The target is a DUF982 domain-containing protein from Ciceribacter, or possibly one domain of it. The site is a mostly helical surface bordered by loops, and the binder is a nanobody.

Target sequence: MEDHMNELHITWCKPVIIRLPSGLTRRFDGPYEAKDFLENEWPLRRGRHRDNASRQCEAALKRIGSAEIAREAFIAAAIEADCYDTGEIAAAA

Starting nanobody: QVQLVESGGGLVQPGGSLRLSCAASGFIESNFIHSWVRQAPGEGFEWVSSIFRSGITFDGDSAKGRFTTSRDDAKNTLYLQMSNLQPEDTGVYYCATGAFFRTITGLASWGQGTQVTVSS

The predicted pose of the binder on its target:
Amino acid sequence: MEDHMNELHITWCKPVIIRLPSGLTRRFDGPYEAKDFLENEWPLRRGRHRDNASRQCEAALKRIGSAEIAREAFIAAAIEADCYDTGEIAAAA
Amino acid sequence: QVQLVESGGGLVQPGGSLRLSCAASGFIESNFIHSWVRQAPGEGFEWVSSIFRSGITFDGDSAKGRFTTSRDDAKNTLYLQMSNLQPEDTGVYYCATGAFFRTITGLASWGQGTQVTVSS
């Protein structure tokens, strides 16, 4: 059986939305797309949260780690890179 | 749904320390994080720090090197250990949960706040 197809079916209960420095938003539904983005398109070359997110996403894809832990790690990496977007519109205070 | 109750505030001299607690009950979204936010008299809100369920923390500029955020999952309680407090740290400290923005706009639930006063 193709492990790649199984990895694509792992999804988070809630997506993670990234706002890139260009202002473009990207949506991530699971650890496969997140790991690919961390390794190939991440705006910061290295960072401790980026490295942890890559490890946790890989662990989730291999089903030896939690998908929710990977999601938190990916959010932490996005905060480290200053590109985390909750999807909520800012309200006037 | 979620209730957040802060405690541990009080009057302290400059250079002193305080430990704030935030007891949480009820349902919290799995993607939400917990934050400490403060408001000085007559000022707007300032984000202090945030902590994930995994224990990963992020600190605002005012907290770096002086404040430590932690959680105790068994008690469902968050803590803010503050050290070397100065008069500019005076204000009401709130525990809040929601999406993380280094502003207040992503915070969905707030406690009632606990007063911290740093004065000689």
């Amino acid at each position: 059986m193709e492990d790649h197809m199984n990895e694509l079916h792992i999804t988070w209960c809630k997506p993670v939305i990234i706002r890139l420095p260009s202002g473009l938003t990207r949506r991530f539904d699971g650890p496969y797309e997140a790991k690919d983005f961390l390794e190939n398109e991440w705006p910061l070359r290295r960072g401790r949260h980026r490295d942890n997110a890559s490890r946790q996403c890989e662990a989730a894809l291999k089903r030896i780690g939690s998908a929710e832990i990977a999601r938190e790690a990916f959010i932490a990496a996005a905060i480290e890179a200053d590109c985390y977007d909750t999807g909520e519109i800012a309200a006037a205070a | 749904q979620v209730q957040l109750v802060e405690s541990g505030g009080g009057l302290v001299q400059p250079g002193g320390s305080l430990r704030l607690s935030c007891a949480a009950s009820g349902f919290i979204e799995s993607n939400f994080i917990h934050s400490w936010v403060r408001q000085a008299p007559g000022e707007g809100f300032e984000w202090v720090s945030s902590i994930f369920r995994s224990g990963i923390t992020f600190d605002g500029d005012s907290a770096k090197g002086r404040f430590t955020t932690s959680r105790d999952d068994a008690k469902n309680t968050l803590y803010l250990q503050m050290s070397n407090l100065q008069p500019e740290d005076t204000g009401v400290y709130y525990c809040a949960t929601g999406a993380f923005f280094r502003t207040i706009t992503g915070l969905a639930s707030w406690g009632q706040g606990t007063q911290v006063t740093v004065s000689s």

Numbering runs sequentially along each chain, without an antibody numbering scheme. Every structure and every change in binding described here is computed, and none is measured. Substitutions are always in the nanobody, and each variant is compared with its parent, the best design up to that point.

In the starting design, CDR1 residue Asn31 grazes the target's Lys14 and Arg71, while Phe52 in CDR2 rests on its Glu72, Ile75 and Ala76. What is your best estimate: does Asn31→His + Phe52→Thr strengthen, weaken or preserve binding?

Result: Weakens, by this estimate. The variant cannot be placed on the target with confidence. Threonine may be too small and polar to cover the patch under Phe52, but the histidine could also be responsible.

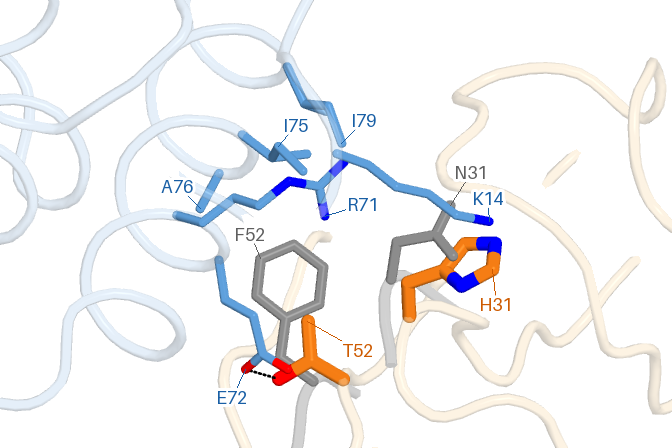
Asn31→His + Phe52→Thr near the target's Lys14, Arg71, Glu72, Ile75 and Ala76, with old side chains gray, new ones orange and target residues blue. Here and below, any dashes link polar atoms that lie close in one sampled model; only those that persist from model to model count as bonds in the text.

Phe58 in CDR2 lies against the target's His49, Ala76 and Ile79, and Phe101 in CDR3 just brushes its Thr86. If we introduce Phe58→Arg + Phe101→Met, does predicted binding go down?

Result: Yes, it drops, and no reliable pose emerges. A long, charged arginine seems a poor partner for alanine and isoleucine, though its effect cannot be separated from the methionine's.

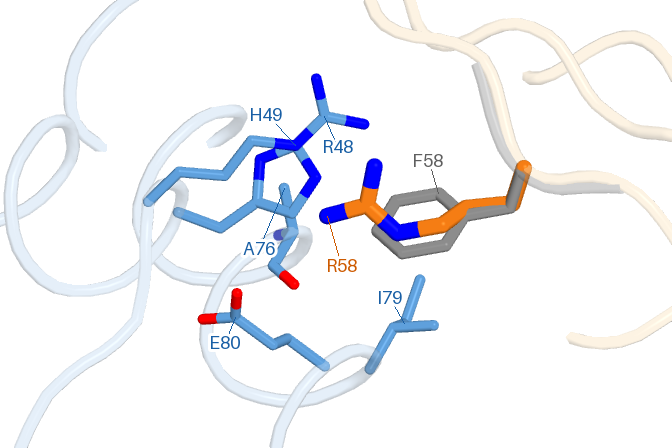
Phe58→Arg, laid onto the parent's pose, beside the target's His49, Ala76 and Ile79.

Take Phe58 alone, still on the target's His49, Ala76 and Ile79. Gain, loss or no change from Phe58→Tyr?

Result: A predicted loss, again with an uncertain pose. The only addition is a hydroxyl, which suggests that this spot has little room for extra length or little tolerance for a polar tip.

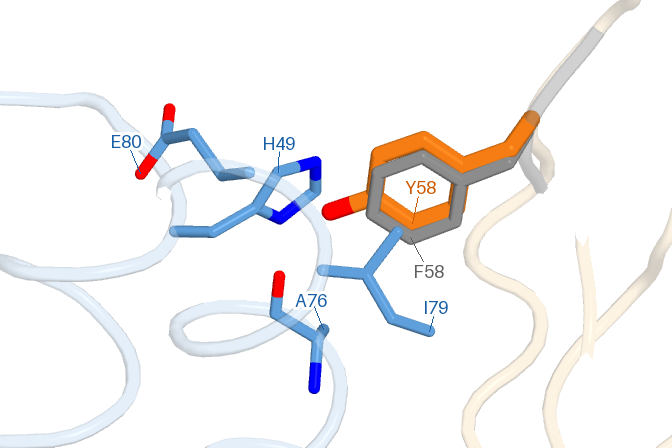
Phe58→Tyr, laid onto the parent's pose, among the target's His49, Ala76, Ile79 and Glu80.

In CDR3, Phe100 leans on the target's Tyr84. Is the Phe100→Ile variant predicted to strengthen or weaken binding?

Result: Neither; predicted binding stays about the same. Ile100 contacts the target's Thr86 instead, and the nanobody's Phe101 takes over Tyr84. The neighboring ring may compensate for the one removed. The parent keeps Phe100.

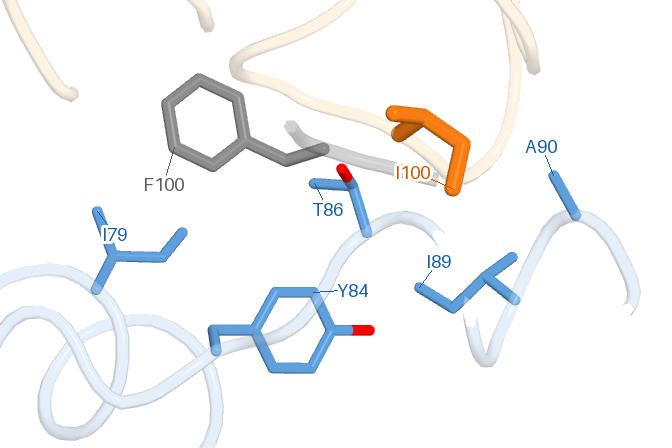
Phe100→Ile near the target's Ile79, Tyr84 and Thr86.

Return to Phe58, whose ring spans the target's His49, Ala76 and Ile79. Is Phe58→Val expected to increase affinity?

Result: Yes, an increase is expected, and this variant becomes the parent. Val58 keeps Ala76 and Ile79 but lets go of His49. The nanobody shifts: its framework residue Trp47 reaches the target's Ile79, and its Ile56 trades the target's Ala76 for Glu72. A compact hydrophobic side chain probably lets the surrounding surfaces settle together more comfortably.

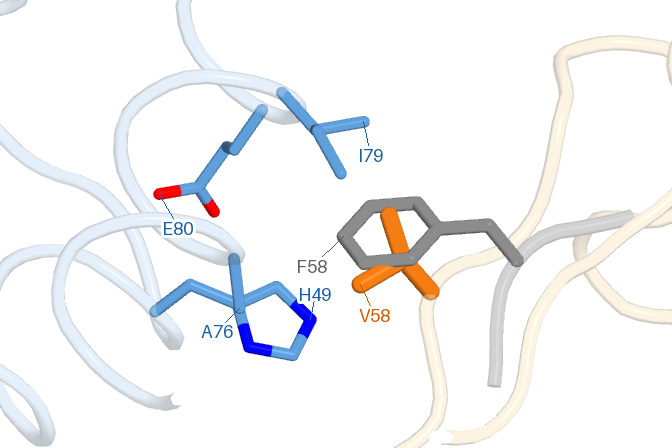
Phe58→Val facing the target's His49, Ala76 and Ile79.

Phe52 covers the target's Glu72, Ile75 and Ala76, while Thr103 in CDR3 skims its Gly87 and Glu88. Does Phe52→Leu + Thr103→Asp outperform the parent in predicted binding?

Result: No, they perform alike, and the parent stays. Leu52 holds the same target residues, and Asp103 finds no lasting partner. In a shifted pose, the nanobody's Ile33 meets the target's Tyr84 and its Arg53 and Ser54 add contacts with Glu72, while its Phe101 leaves Thr86. Position 52 apparently can do without an aromatic ring.

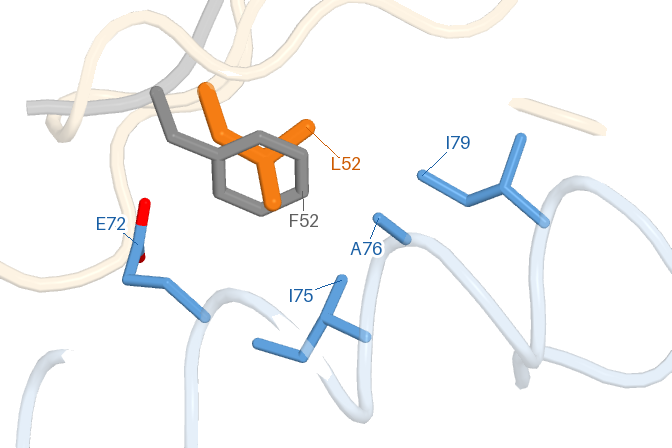
Phe52→Leu against the target's Glu72, Ile75 and Ala76.

Thr105 in CDR3 has no consistent contact with the target. Would you estimate that Thr105→Val strengthens, weakens or preserves binding?

Result: Preserves it, by this estimate, so it is not adopted. The pose moves, yet Val105 only grazes the target's Ile89. Replacing a hydroxyl with a methyl probably buys little where so little is buried.

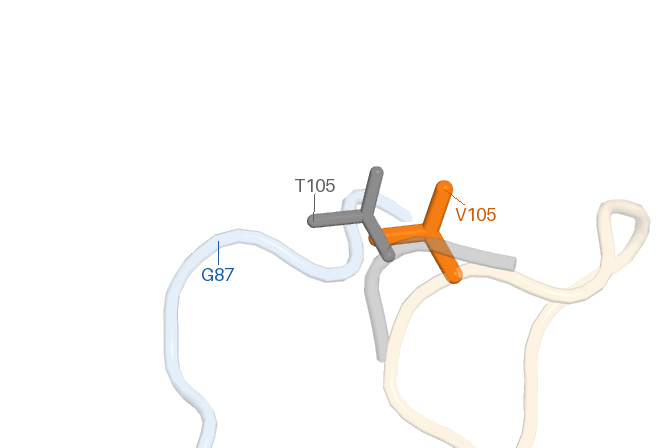
Thr105→Val near the target's Gly87.

Phe52 sits on the target's Glu72, Ile75 and Ala76, Phe101 on its Thr86, and Arg102 in CDR3 forms a salt bridge with its Asp82. With Phe52→Leu + Phe101→Leu + Arg102→Leu, does predicted binding go down?

Result: Yes, it drops. The pose shifts, Leu52 loses the target's Ala76, Leu101 hardly reaches its Tyr84, and Leu102 rests on Tyr84 with the salt bridge gone. Added CDR2 contacts with the target's Glu72 and Glu80 do not make up the difference. Since Leu52 was tolerated earlier, the lost charge pair is a reasonable suspect, though it is not tested alone.

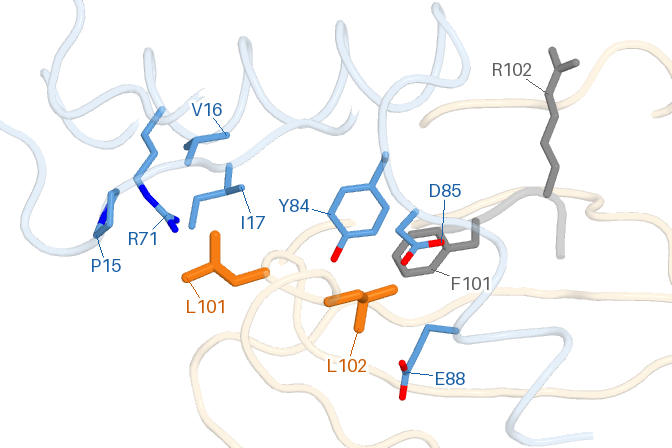
Phe101→Leu + Arg102→Leu, with the parent laid onto the new pose, near the target's Tyr84, Asp85 and Glu88.

Phe52 contacts the target's Glu72, Ile75 and Ala76, and Val58 its Ala76 and Ile79. Gain, loss or no change from Phe52→Gln + Val58→Ile?

Result: A large predicted loss, with no trustworthy pose. Glutamine would bring a polar amide onto a largely nonpolar patch, and isoleucine may crowd the space that valine fits. Either or both could be at work.

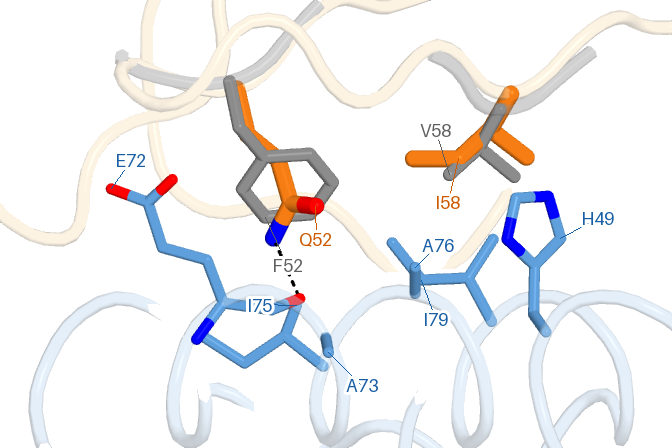
Phe52→Gln + Val58→Ile along the target's Glu72, Ile75, Ala76 and Ile79.

Alongside Phe52, with its hold on the target's Glu72, Ile75 and Ala76, CDR2 residue Ile56 touches the target's Glu72 and Ala73. Is Phe52→Tyr + Ile56→Leu predicted to strengthen or weaken binding?

Result: Predicted to weaken it greatly, and the binding geometry is unresolved. Threonine, glutamine and tyrosine at position 52 all appear in weaker variants, which hints that polar groups are unwelcome there. Each comes with another substitution, however, and here the altered branching at 56 may matter too.

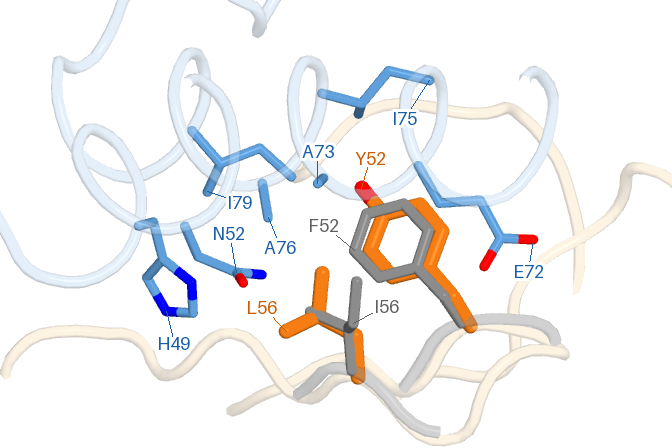
Phe52→Tyr + Ile56→Leu, laid onto the parent's pose, by the target's Glu72, Ala73, Ile75 and Ala76.

In the current parent, CDR3 residue Ala99 has no stable target contact, and Phe101 lies on the target's Thr86. Is Ala99→Leu + Phe101→Lys expected to increase affinity?

Result: Yes, an increase is expected, and both substitutions carry forward. Leu99 reaches the target's Ile79 and Tyr84, while Lys101 has no steady partner. Leucine plausibly covers hydrophobic surface that alanine could not reach. Lysine might also suit the acidic surroundings, so neither can take sole credit.

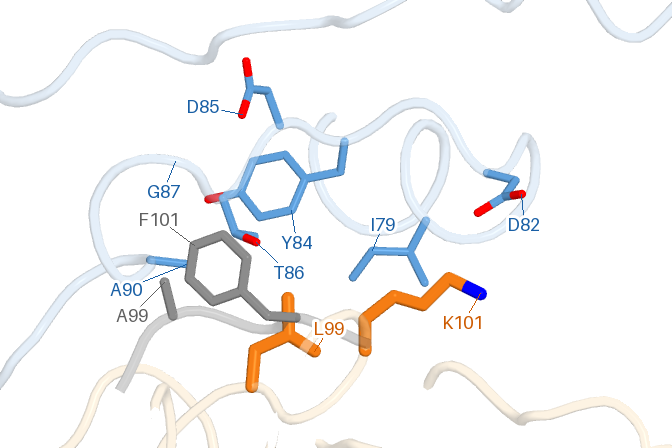
Ala99→Leu + Phe101→Lys near the target's Ile79, Asp82, Tyr84 and Thr86.

Phe32 in CDR1 presses on the target's Glu72 and Ile75. Ser54 in CDR2 hydrogen-bonds to that Glu72 through both backbone and side chain, and Gly106 in CDR3 brushes the target's Ile89. Does Phe32→Trp + Ser54→Lys + Gly106→Ile outperform the parent in predicted binding?

Result: No, it underperforms by a wide margin and has no dependable pose. Every substitution adds bulk, and losing glycine may restrict the loop. Lysine near a glutamate looks attractive, but any benefit is invisible in this combination, and the cause remains open.

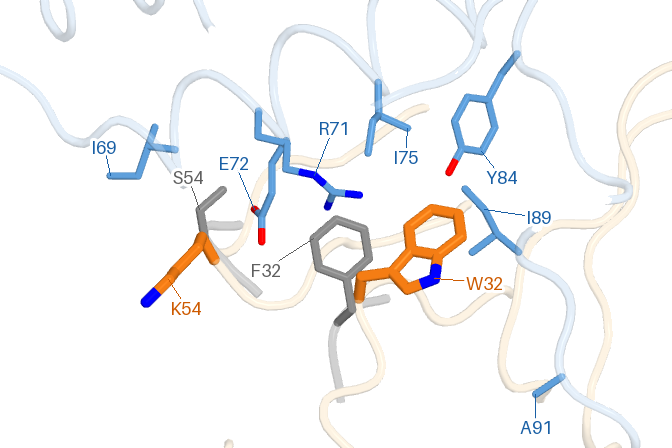
Phe32→Trp + Ser54→Lys near the target's Ile69, Arg71, Glu72 and Ile75.

Within CDR2, Phe52 covers the target's Glu72, Ile75 and Ala76, Arg53 only glances off Glu72, and Ser54 hydrogen-bonds to it. By your estimate, does Phe52→Leu + Arg53→Pro + Ser54→Leu strengthen, weaken or preserve binding?

Result: Strengthens, by this estimate, giving a new parent. Leu52 retains the old contacts, and Pro53 remains marginal. Leu54 gives up the side-chain hydrogen bond, keeps the backbone one, and spreads over the target's Glu68, Ile69 and Glu72. As the pose shifts, the nanobody's Gly55 and Ile56 also form backbone hydrogen bonds to Glu72.

A glutamate offers both a greasy stem to lean on and a carboxylate to accept hydrogen bonds, and this loop now uses both. Proline may help by stiffening the turn, but the gain belongs to the combination.

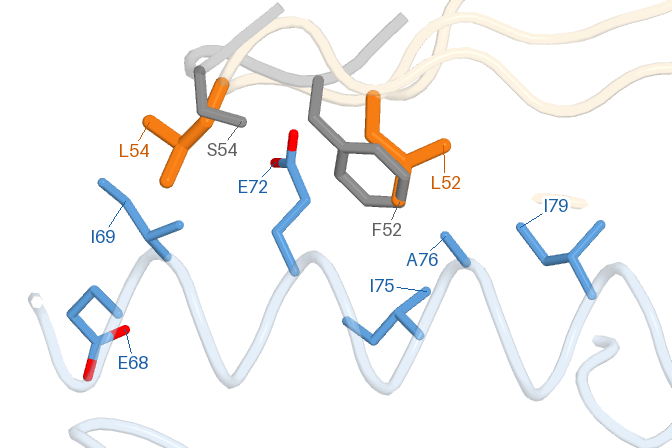
Phe52→Leu + Ser54→Leu against the target's Glu68, Ile69, Glu72, Ile75 and Ala76.

Thr57 in CDR2 makes a backbone hydrogen bond to the target's His49. If we introduce Thr57→Val, does predicted binding go down?

Result: No, it holds steady, and the parent is retained. Val57 makes the same bond, presumably because a similarly shaped side chain leaves the backbone undisturbed.

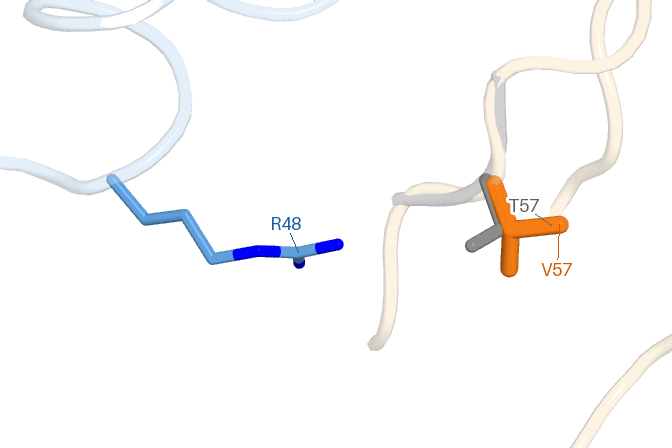
Thr57→Val near the target's Arg48.

Val58 now touches the target's His49, Ala76 and Ile79. Gain, loss or no change from Val58→Leu?

Result: A predicted loss. Leu58 keeps those partners, but the nanobody's Trp47 loses the target's Ile79 and its Leu52 loses Ile75. The longer side chain probably props the surfaces apart, which also fits the earlier preference for valine over phenylalanine.

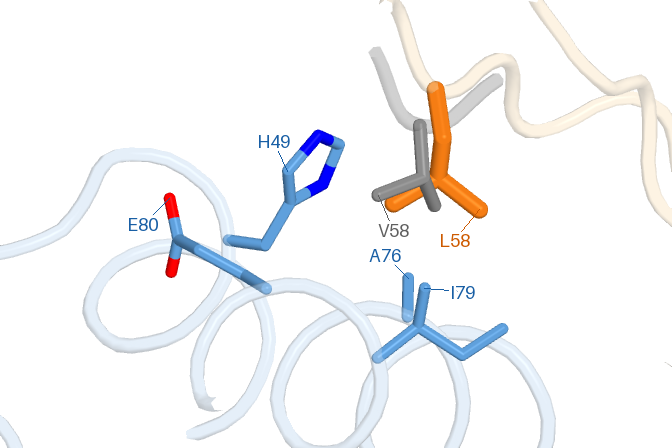
Val58→Leu facing the target's His49, Ala76 and Ile79.

Leu54 lies across the target's Glu68, Ile69 and Glu72, with its backbone bonded to Glu72. Is the Leu54→Asp variant predicted to strengthen or weaken binding?

Result: Predicted to weaken it sharply, leaving no convincing pose. Aspartate likely sacrifices hydrophobic contact while placing a negative charge beside two glutamates.

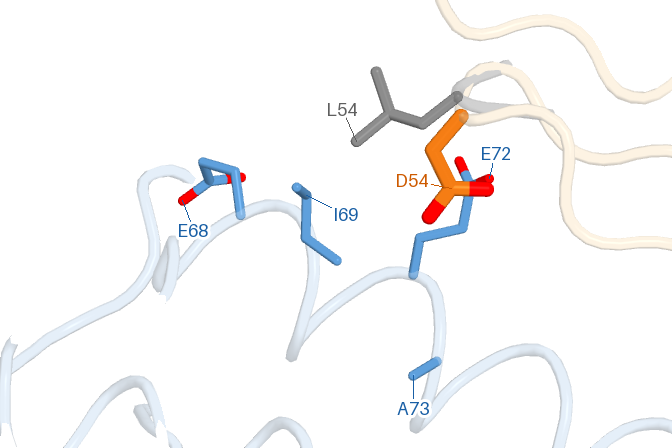
Leu54→Asp, laid onto the parent's pose, beside the target's Glu68, Ile69 and Glu72.

The best design overall therefore carries Phe52→Leu + Arg53→Pro + Ser54→Leu + Phe58→Val + Ala99→Leu + Phe101→Lys. It is predicted to bind far better than the starting nanobody, with a confidently modelled interface.

Final nanobody: QVQLVESGGGLVQPGGSLRLSCAASGFIESNFIHSWVRQAPGEGFEWVSSILPLGITVDGDSAKGRFTTSRDDAKNTLYLQMSNLQPEDTGVYYCATGLFKRTITGLASWGQGTQVTVSS

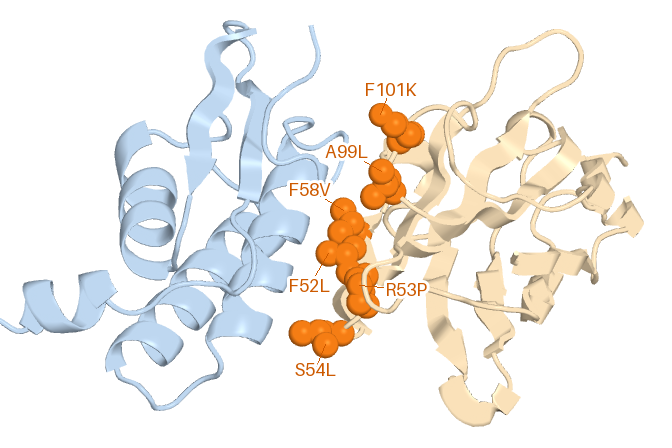
The final complex, with the target pale blue, the nanobody pale orange and the side chains that differ from the start as orange spheres.

So what does this target want? The predictions favor a CDR2 that lays aliphatic side chains along the target's helix: Leu52 on Ile75 and Ala76, Leu54 over Glu68 and Ile69, Ile56 by Ala73, and a small Val58 against His49, Ala76 and Ile79. They favor a loop shape that points the backbone of nanobody residues 54 to 56 at the target's Glu72 and keeps that of residue 57 bonded to its His49.

Beyond CDR2, the nanobody's Trp47 and Phe100 gather on the target's Ile79, and Phe100 also covers Tyr84, though isoleucine is tolerated at 100. Arg102 supplies a positive charge for the target's Asp82 and a hydrogen bond to its Ile79 backbone. Leu99 and Lys101 are favored as a pair, although neither is among the final model's main contacts.

The clearest things to avoid, on these predictions, are aspartate at nanobody position 54 and side chains larger than valine at 58. Polar residues at 52 and the removal of Arg102 also look unfavorable, on the less certain evidence of combined substitutions.